# Refining a nanobody against an HxlR-type helix-turn-helix protein

Target, an HTH hxlR-type domain-containing protein from Pseudomonadota: MSKLFDITLREDRVLLDLLGDKWTILVFGSLCDHQGRRRFNAIRRDISGISQKSLIQCLRRLERNGLVKRHVIDTAPLGVEYSFTELGRTLNEPVSSLLAWTAAYGGAVRAAQNAHDERISTFEQRDSRQSA

Starting nanobody: QVQLVESGGGLVQPGGSLRLSCAASGFTFDDLVMYWVRQAPGKGPEWLSHMDFWNGEKKYTDSVKGRFTISRDNAKNTLYLQMNSLKPDDTAVYYCVAGDLEDDGAVYWGQGTQVTVSS

Predicted complex (target, then binder):
């Protein structure tokens, strides 16, 4: 069978790196919510905290990978629009599943983080008392 | 501090050719869209062609498609418009325009160069 976990031999590693970037996932979500097509400034407004530079870099990666296409709008108001390619639309299901998982289990992950951090803090307090 | 300087205009007979140049200087041009726009006396501006410097894609309006060719010299940061089969109706001032379209459509205009097509 395939060597699914031998990451050094996977030719699709660039796609895994793409999916591991949070801006990429969020840009994809913005397009999904708007019939797969949206103006640059609207995408930027959809994603709290993203800089113009980060959004441009993300969209360039998506276009380079054949997942989105840039459209120059040369009538007033001038601007650019991005849309899914046919290939890009095939990512709707896997990205949607990932976003659904984060919505369903994000609270549990945060609770585990807090419990871990509390254990470390409590352990450090006990160490101080025993050393004194 | 983007500067656009057009050149190559002049007087030419019908059926002739001219090549316009637009020397661009300033910050980075990787994200710009560059346009050729003309304005004939008593008429509004006509957006003829553009080149998206980000991905190299080109477009032309129908009135010039097949006669005009937009191109660039990457080493010189220069945009060109090759104009063939010129007609008297092509007489106009020709402008180079740069658009930073991700920055709310900020645009920069050159001074223009005159093209006159007559016998």
């Amino acid at each position: 069978m395939s060597k699914l976990f031998d990451i050094t031999l996977r030719e699709d590693r660039v796609l895994l790196d793409l999916l591991g970037d949070k801006w990429t996932i969020l840009v994809f979500g913005s397009l999904c919510d708007h019939q797969g097509r949206r103006r640059f400034n609207a995408i930027r407004r959809d994603i709290s905290g993203i800089s113009q530079k980060s959004l441009i870099q993300c969209l360039r990666r998506l276009e380079r990978n054949g997942l989105v296409k840039r459209h120059v709008i040369d009538t007033a108001p001038l601007g650019v629009e991005y849309s899914f390619t046919e290939l890009g639309r095939t990512l709707n299901e896997p990205v949607s599943s990932l976003l659904a998982w984060t919505a369903a289990y994000g609270g549990a992950v945060r609770a585990a983080q807090n419990a871990h951090d509390e254990r470390i803090s409590t352990f450090e307090q006990r160490d101080s008392r025993q050393s004194a | 501090q983007v500067q656009l300087v057009e050149s190559g205009g002049g007087l030419v007979q019908p059926g002739g050719s001219l090549r316009l140049s637009c020397a661009a200087s300033g910050f980075t041009f990787d994200d710009l869209v560059m346009y050729w726009v003309r304005q004939a006396p008593g008429k509004g501006p006509e957006w003829l062609s553009h080149m998206d410097f980000w991905n190299g894609e080109k477009k032309y309006t129908d009135s010039v498609k097949g006669r005009f060719t937009i191109s660039r010299d990457n080493a010189k940061n220069t945009l060109y418009l090759q104009m063939n089969s010129l007609k008297p109706d092509d007489t106009a001032v020709y402008y180079c325009v740069a658009g930073d379209l991700e920055d709310d459509g900020a645009v920069y205009w050159g001074q223009g160069t005159q093209v006159t097509v007559s016998s």

The site spans target helices (including Phe40, Asn41, Ile56, Arg60 and Glu63), strands (Arg70, Val72, Val80, Tyr82) and loops (Asp74, Leu78). Both chains are numbered sequentially, without an antibody numbering scheme.

All structures are modelled, and every effect on binding is predicted from them rather than measured. Each design is compared with the reference, the best design so far, initially the starting nanobody.

## 1. Positions 54 and 55

With p.Trp54Tyr and p.Asn55Asp in CDR2, the design ranks far lower. In the reference, Trp54 rests against target Leu59, Arg60, Glu63, Arg70 and Tyr82, while Asn55 hydrogen-bonds to Glu63. The variant has no reliable placement. A smaller ring and a negative charge beside Glu63 could each be responsible.

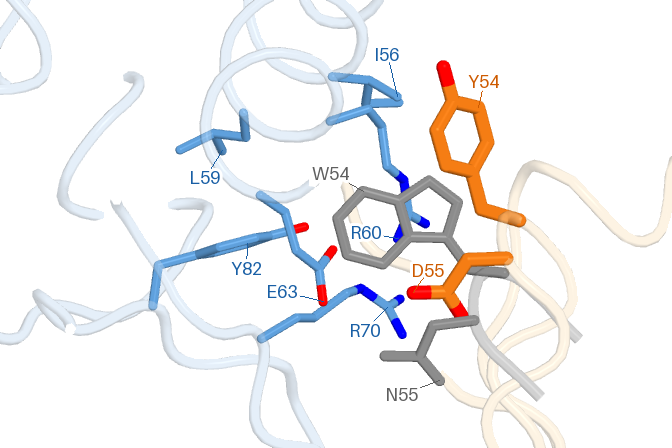
p.Trp54Tyr and p.Asn55Asp near target Arg60, Glu63 and Tyr82, with old side chains gray, new ones orange and target residues blue. The close-ups each come from a single predicted structure, whose polar contacts are dashed; some don't hold up in repeat predictions, and the text doesn't count them.

## 2. Positions 101 and 107

The CDR3 pair p.Leu101Phe and p.Val107Ile is predicted to bind better and becomes the reference. Phe101 keeps leucine's contacts with target Leu78, Gly79 and Val80, and Ile107 packs against Leu78, which valine only grazed. Added hydrophobic contact may help, though neither mutation is isolated. Binder Asp31 also trades its salt bridge to target Arg60 for a backbone hydrogen bond to Arg70.

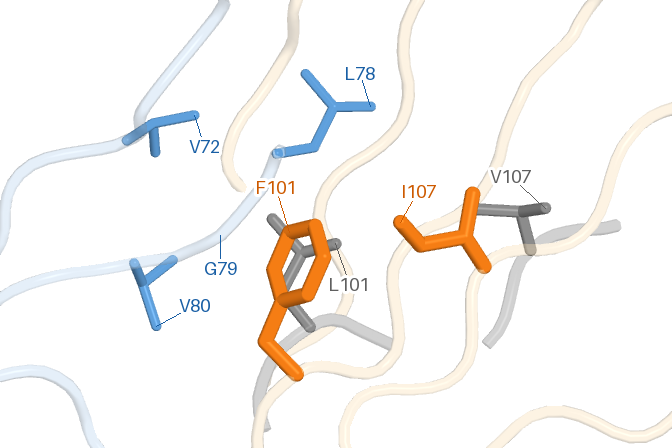
p.Leu101Phe and p.Val107Ile beside target Leu78, Gly79 and Val80.

## 3. Positions 101 and 102

Combining p.Phe101Ala and p.Glu102Tyr in CDR3 is inferior by the score. Ala101 retains only target Val80. Tyr102 still packs against Phe40 and Ile56, but lacks glutamate's salt bridge to Arg70 and hydrogen bond to Tyr82. Salt bridges gained elsewhere apparently fail to offset these losses.

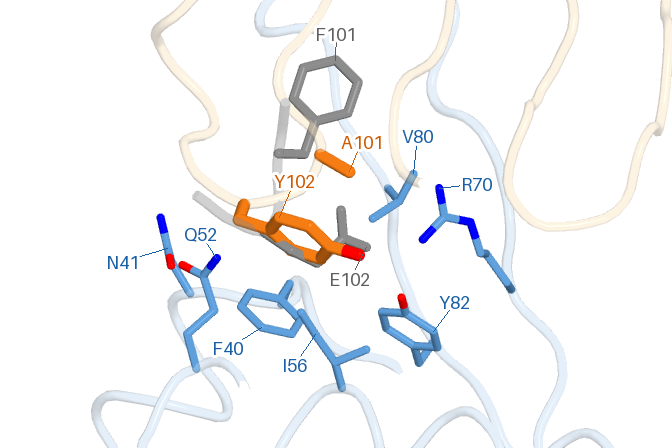
p.Phe101Ala and p.Glu102Tyr with target Phe40, Arg70, Val80 and Tyr82.

## 4. Positions 33 and 107

Predicted affinity decreases sharply with p.Val33Ile in CDR1 and the reversion p.Ile107Val. The reference has Val33 against target Val72 and Ile107 against Leu78, but the variant cannot be positioned with confidence. Crowding at the first contact, loosening at the second, or both could explain this.

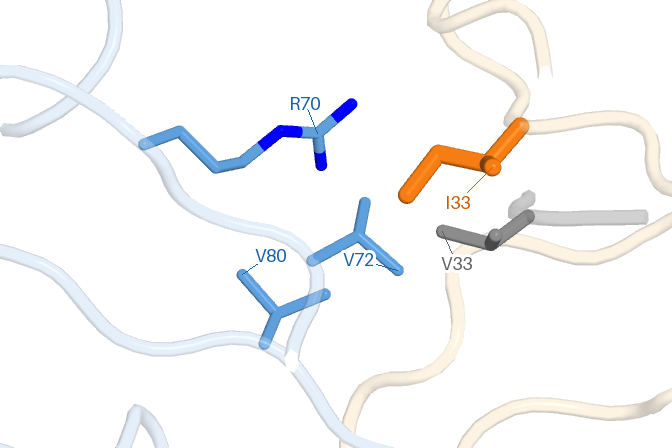
p.Val33Ile near target Arg70, Val72 and Val80.

## 5. Position 101

Alone, p.Phe101Gln is predicted to stabilize the complex, giving a new reference. Gln101 leaves target Leu78 and Gly79, packs against Phe40 and Val80, and hydrogen-bonds to Arg70, Tyr82 and, through backbone, Asn41. It takes over the Phe40, Arg70 and Tyr82 contacts from binder Glu102. An amide can both donate and accept hydrogen bonds, which probably suits this partly polar patch.

Elsewhere, binder Tyr35 gains a hydrogen bond to the target's Gly79 backbone, and binder Asp104 a salt bridge to Arg45.

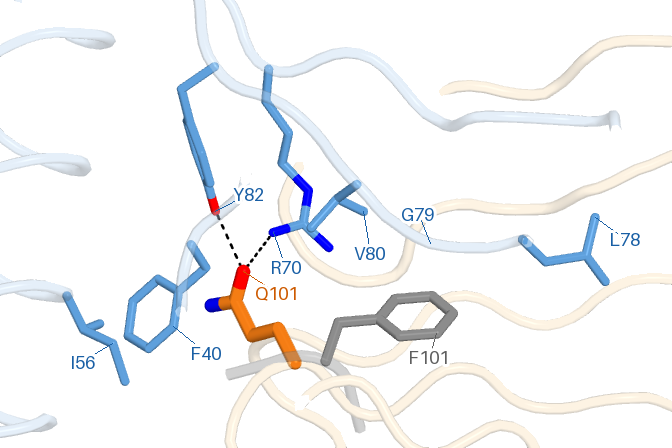
p.Phe101Gln among target Phe40, Arg70, Val80 and Tyr82.

## 6. Position 54

By itself, p.Trp54Tyr ranks far lower. Trp54 now packs against target Ile56, Leu59, Arg60, Glu63, Arg70 and Tyr82, with a hydrogen bond to Glu63 and a backbone one to Arg60. Tyrosine yields no dependable model of the complex, suggesting that the indole's breadth, and perhaps its NH donor, matter beyond simple aromaticity.

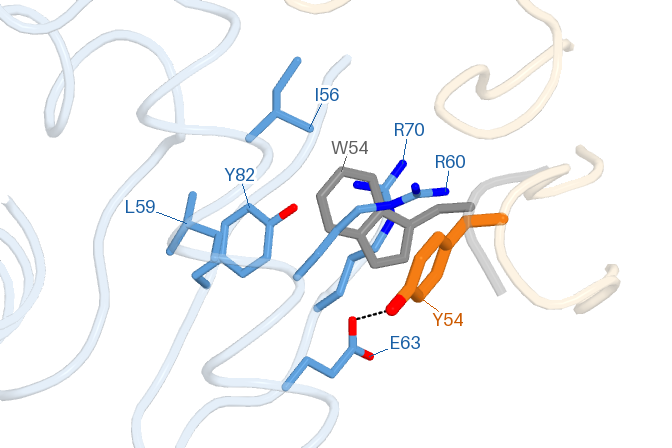
p.Trp54Tyr with target Ile56, Leu59, Arg60, Glu63, Arg70 and Tyr82.

## 7. Positions 32 and 104

The design carrying p.Leu32Phe in CDR1 and p.Asp104Gly in CDR3 is predicted to bind much worse. Leu32 only brushes target Arg70, whereas Asp104 hydrogen-bonds to Asn41 and pairs with Arg45. The variant's binding mode is unresolved. Glycine removes the carboxylate, but the bulkier Phe32 might also distort CDR1.

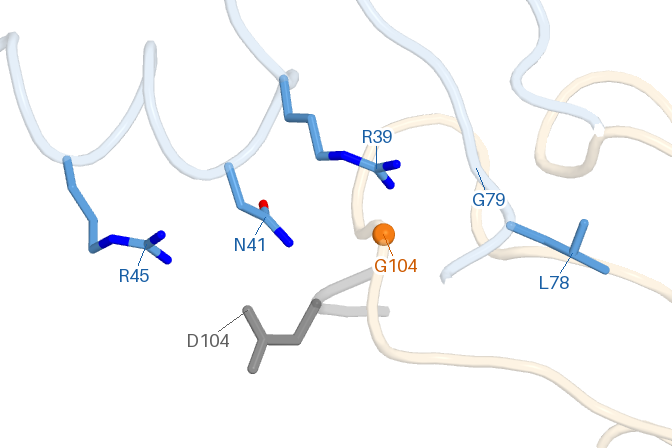
p.Asp104Gly, overlaid on the earlier design's pose, near target Asn41 and Arg45.

## 8. Positions 30 and 54

Together, p.Asp30Thr in CDR1 and p.Trp54Tyr are far inferior by the score. No trustworthy pose emerges. Asp30 has a backbone hydrogen bond to target Arg60, which threonine could in principle keep. Since the Trp54 replacement causes a large drop alone, little can be inferred about Thr30.

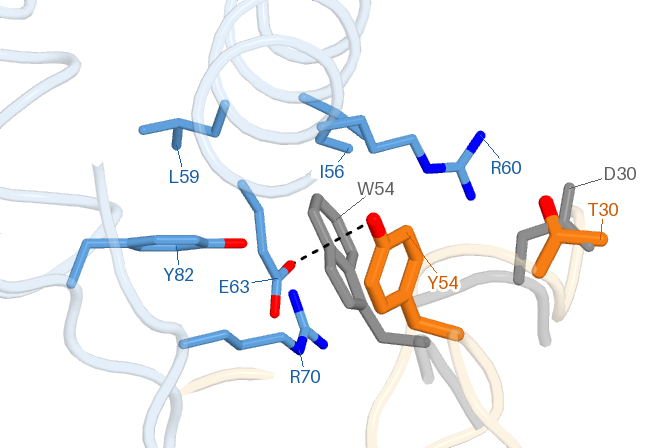
p.Asp30Thr and p.Trp54Tyr near target Arg60, Glu63 and Tyr82.

## 9. Positions 52 and 105

Introducing p.Asp52Tyr in CDR2 and p.Gly105Ala in CDR3 is predicted to destabilize the complex greatly. Asp52 lies against target Arg70 and Val72 and forms a salt bridge with the arginine, while Gly105 only skims Asn41. The variant's placement is uncertain. Exchanging a compact, paired charge for a large ring is the likelier cause, although alanine may contribute.

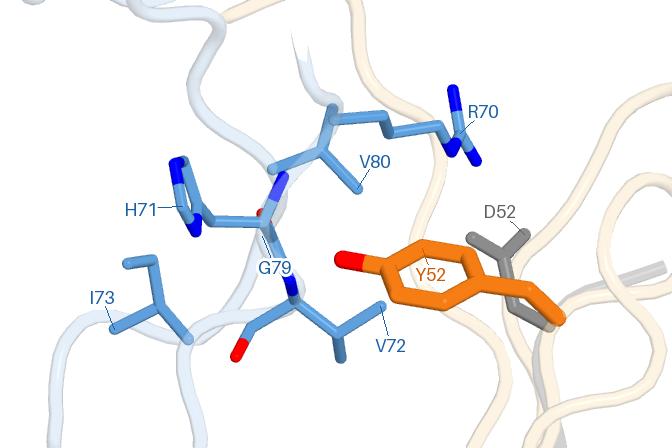
p.Asp52Tyr, overlaid on the earlier design's pose, beside target Arg70 and Val72.

## 10. Positions 57 and 101

With p.Glu57Tyr in CDR2 and p.Gln101His, predicted affinity decreases steeply. Glu57 has no persistent target contact in the reference, but Gln101 hydrogen-bonds to Arg70 and Tyr82. A rigid imidazole may be unable to copy that geometry, though without a reliable pose or separate tests this remains tentative.

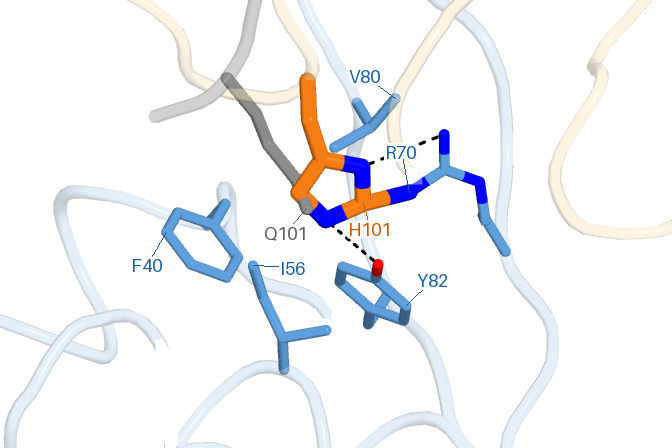
p.Gln101His among target Phe40, Arg70 and Tyr82.

## 11. Position 33

On its own, p.Val33Ile ranks lower. Isoleucine still packs against target Val72, but binder Tyr35 loses its hydrogen bonds to the Ile73 and Gly79 backbone, and binder Asp31 loses its bond to Arg70. New contacts form with target Asp74, Leu78 and Val80, so the extra carbon seems to shift the interface into a less favorable fit.

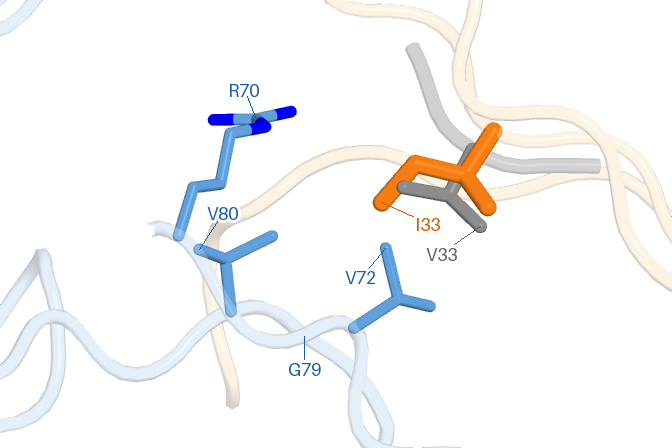
p.Val33Ile beside target Val72, Gly79 and Val80.

## 12. Positions 35 and 54

The pair p.Tyr35Val in CDR1 and p.Trp54Lys is predicted to bind far worse. Tyr35 covers target Val72 and Leu78 and bonds to nearby backbone, which valine lacks the reach and hydroxyl to do. Lysine replaces Trp54's broad ring with a positive charge near target Arg60 and Arg70. Either change could account for the lack of a credible pose.

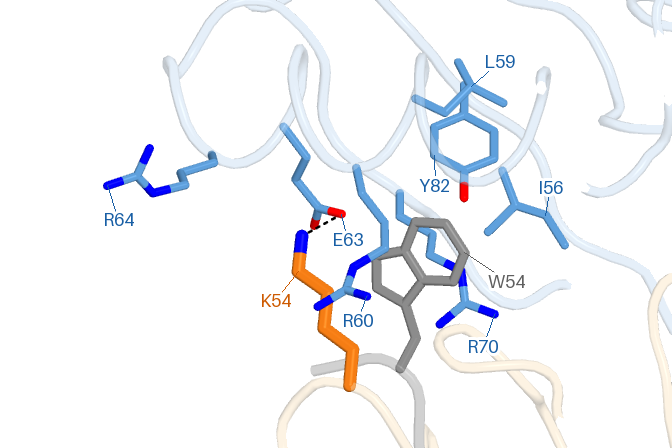
p.Trp54Lys near target Arg60, Glu63 and Arg70.

## 13. Positions 99 and 105

Adding p.Gly99Ala and p.Gly105Asp in CDR3 is superior by the score, and both are carried forward. Ala99 lightly touches target Gly79, where glycine had no steady contact. Asp105 turns a glancing contact with target Asn41 into packing and a hydrogen bond to its backbone, while binder Gln101 loses its bond to Asn41. The new contact may help, as may stiffening the loop by replacing glycines, but the mutations' shares are unknown.

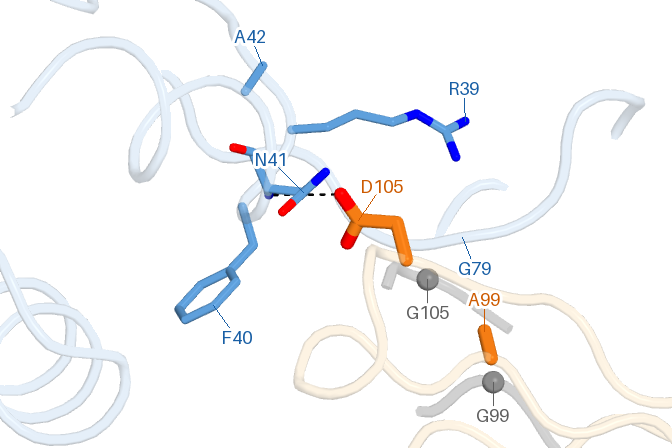
p.Gly99Ala and p.Gly105Asp with target Asn41 and Gly79.

## 14. Positions 30 and 104

A design with p.Asp30Tyr and p.Asp104His ranks much lower and has no well-defined pose. Asp30 has its backbone bond to target Arg60, and Asp104 now only grazes Asn41, so the contacts explain little. Removing negative charge opposite an arginine-rich surface is one possibility.

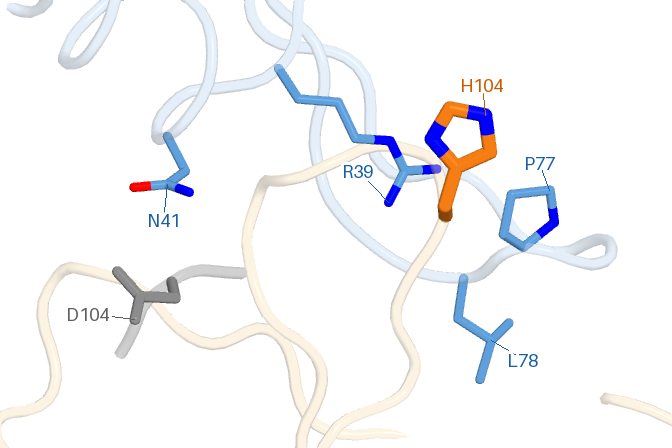
p.Asp104His, overlaid on the earlier design's pose, near target Arg39 and Asn41.

## 15. Positions 50 and 97

Predicted affinity falls markedly with p.His50Phe in CDR2 and p.Val97Trp in CDR3. His50 packs against target Val72 and hydrogen-bonds to Asp74, a bond phenylalanine's ring cannot make. Val97 sits just within reach of Leu78, where tryptophan may be too bulky. The variant is not placed reliably, and the two effects cannot be separated.

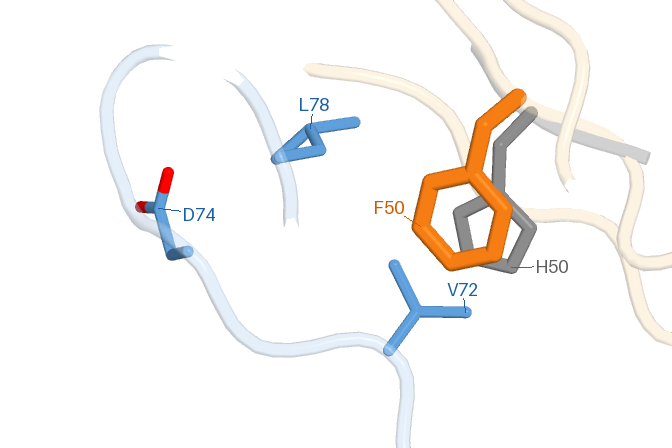
p.His50Phe beside target Val72, Asp74 and Leu78.

## The resulting nanobody

Design 13 is the best overall and ranks far higher than the start, with a confidently modelled interface. It carries p.Gly99Ala, p.Leu101Gln, p.Gly105Asp and p.Val107Ile, all in CDR3.

Final sequence: QVQLVESGGGLVQPGGSLRLSCAASGFTFDDLVMYWVRQAPGKGPEWLSHMDFWNGEKKYTDSVKGRFTISRDNAKNTLYLQMNSLKPDDTAVYYCVAADQEDDDAIYWGQGTQVTVSS

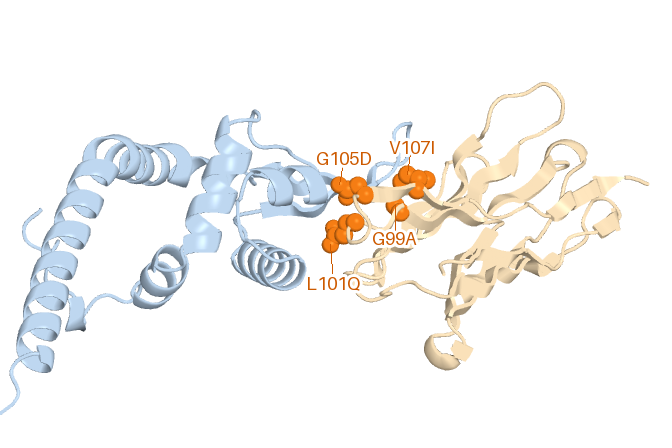
The final complex, with the target pale blue, the binder pale orange and side chains that differ from the start as orange spheres.

## What this target wants

Single mutations give the clearest evidence. The predictions favor tryptophan at binder position 54, spanning the target's Ile56–Glu63 helix face, Arg70 and Tyr82. They prefer glutamine to phenylalanine at 101, where it bonds to target Arg70 and Tyr82, and valine to isoleucine at 33, against target Val72.

Paired mutations give more tentative support to binder Asp52 opposite target Arg70, His50 opposite Asp74, and Tyr35 along the Ile73 and Gly79 backbone. In CDR3, they favor Ile107 against target Leu78 and Asp105, accompanied by Ala99, against Asn41.

The predictions argue against replacing Trp54, adding bulk near target Val72, or swapping binder aspartates for aromatic rings, although those swaps appear only alongside other mutations.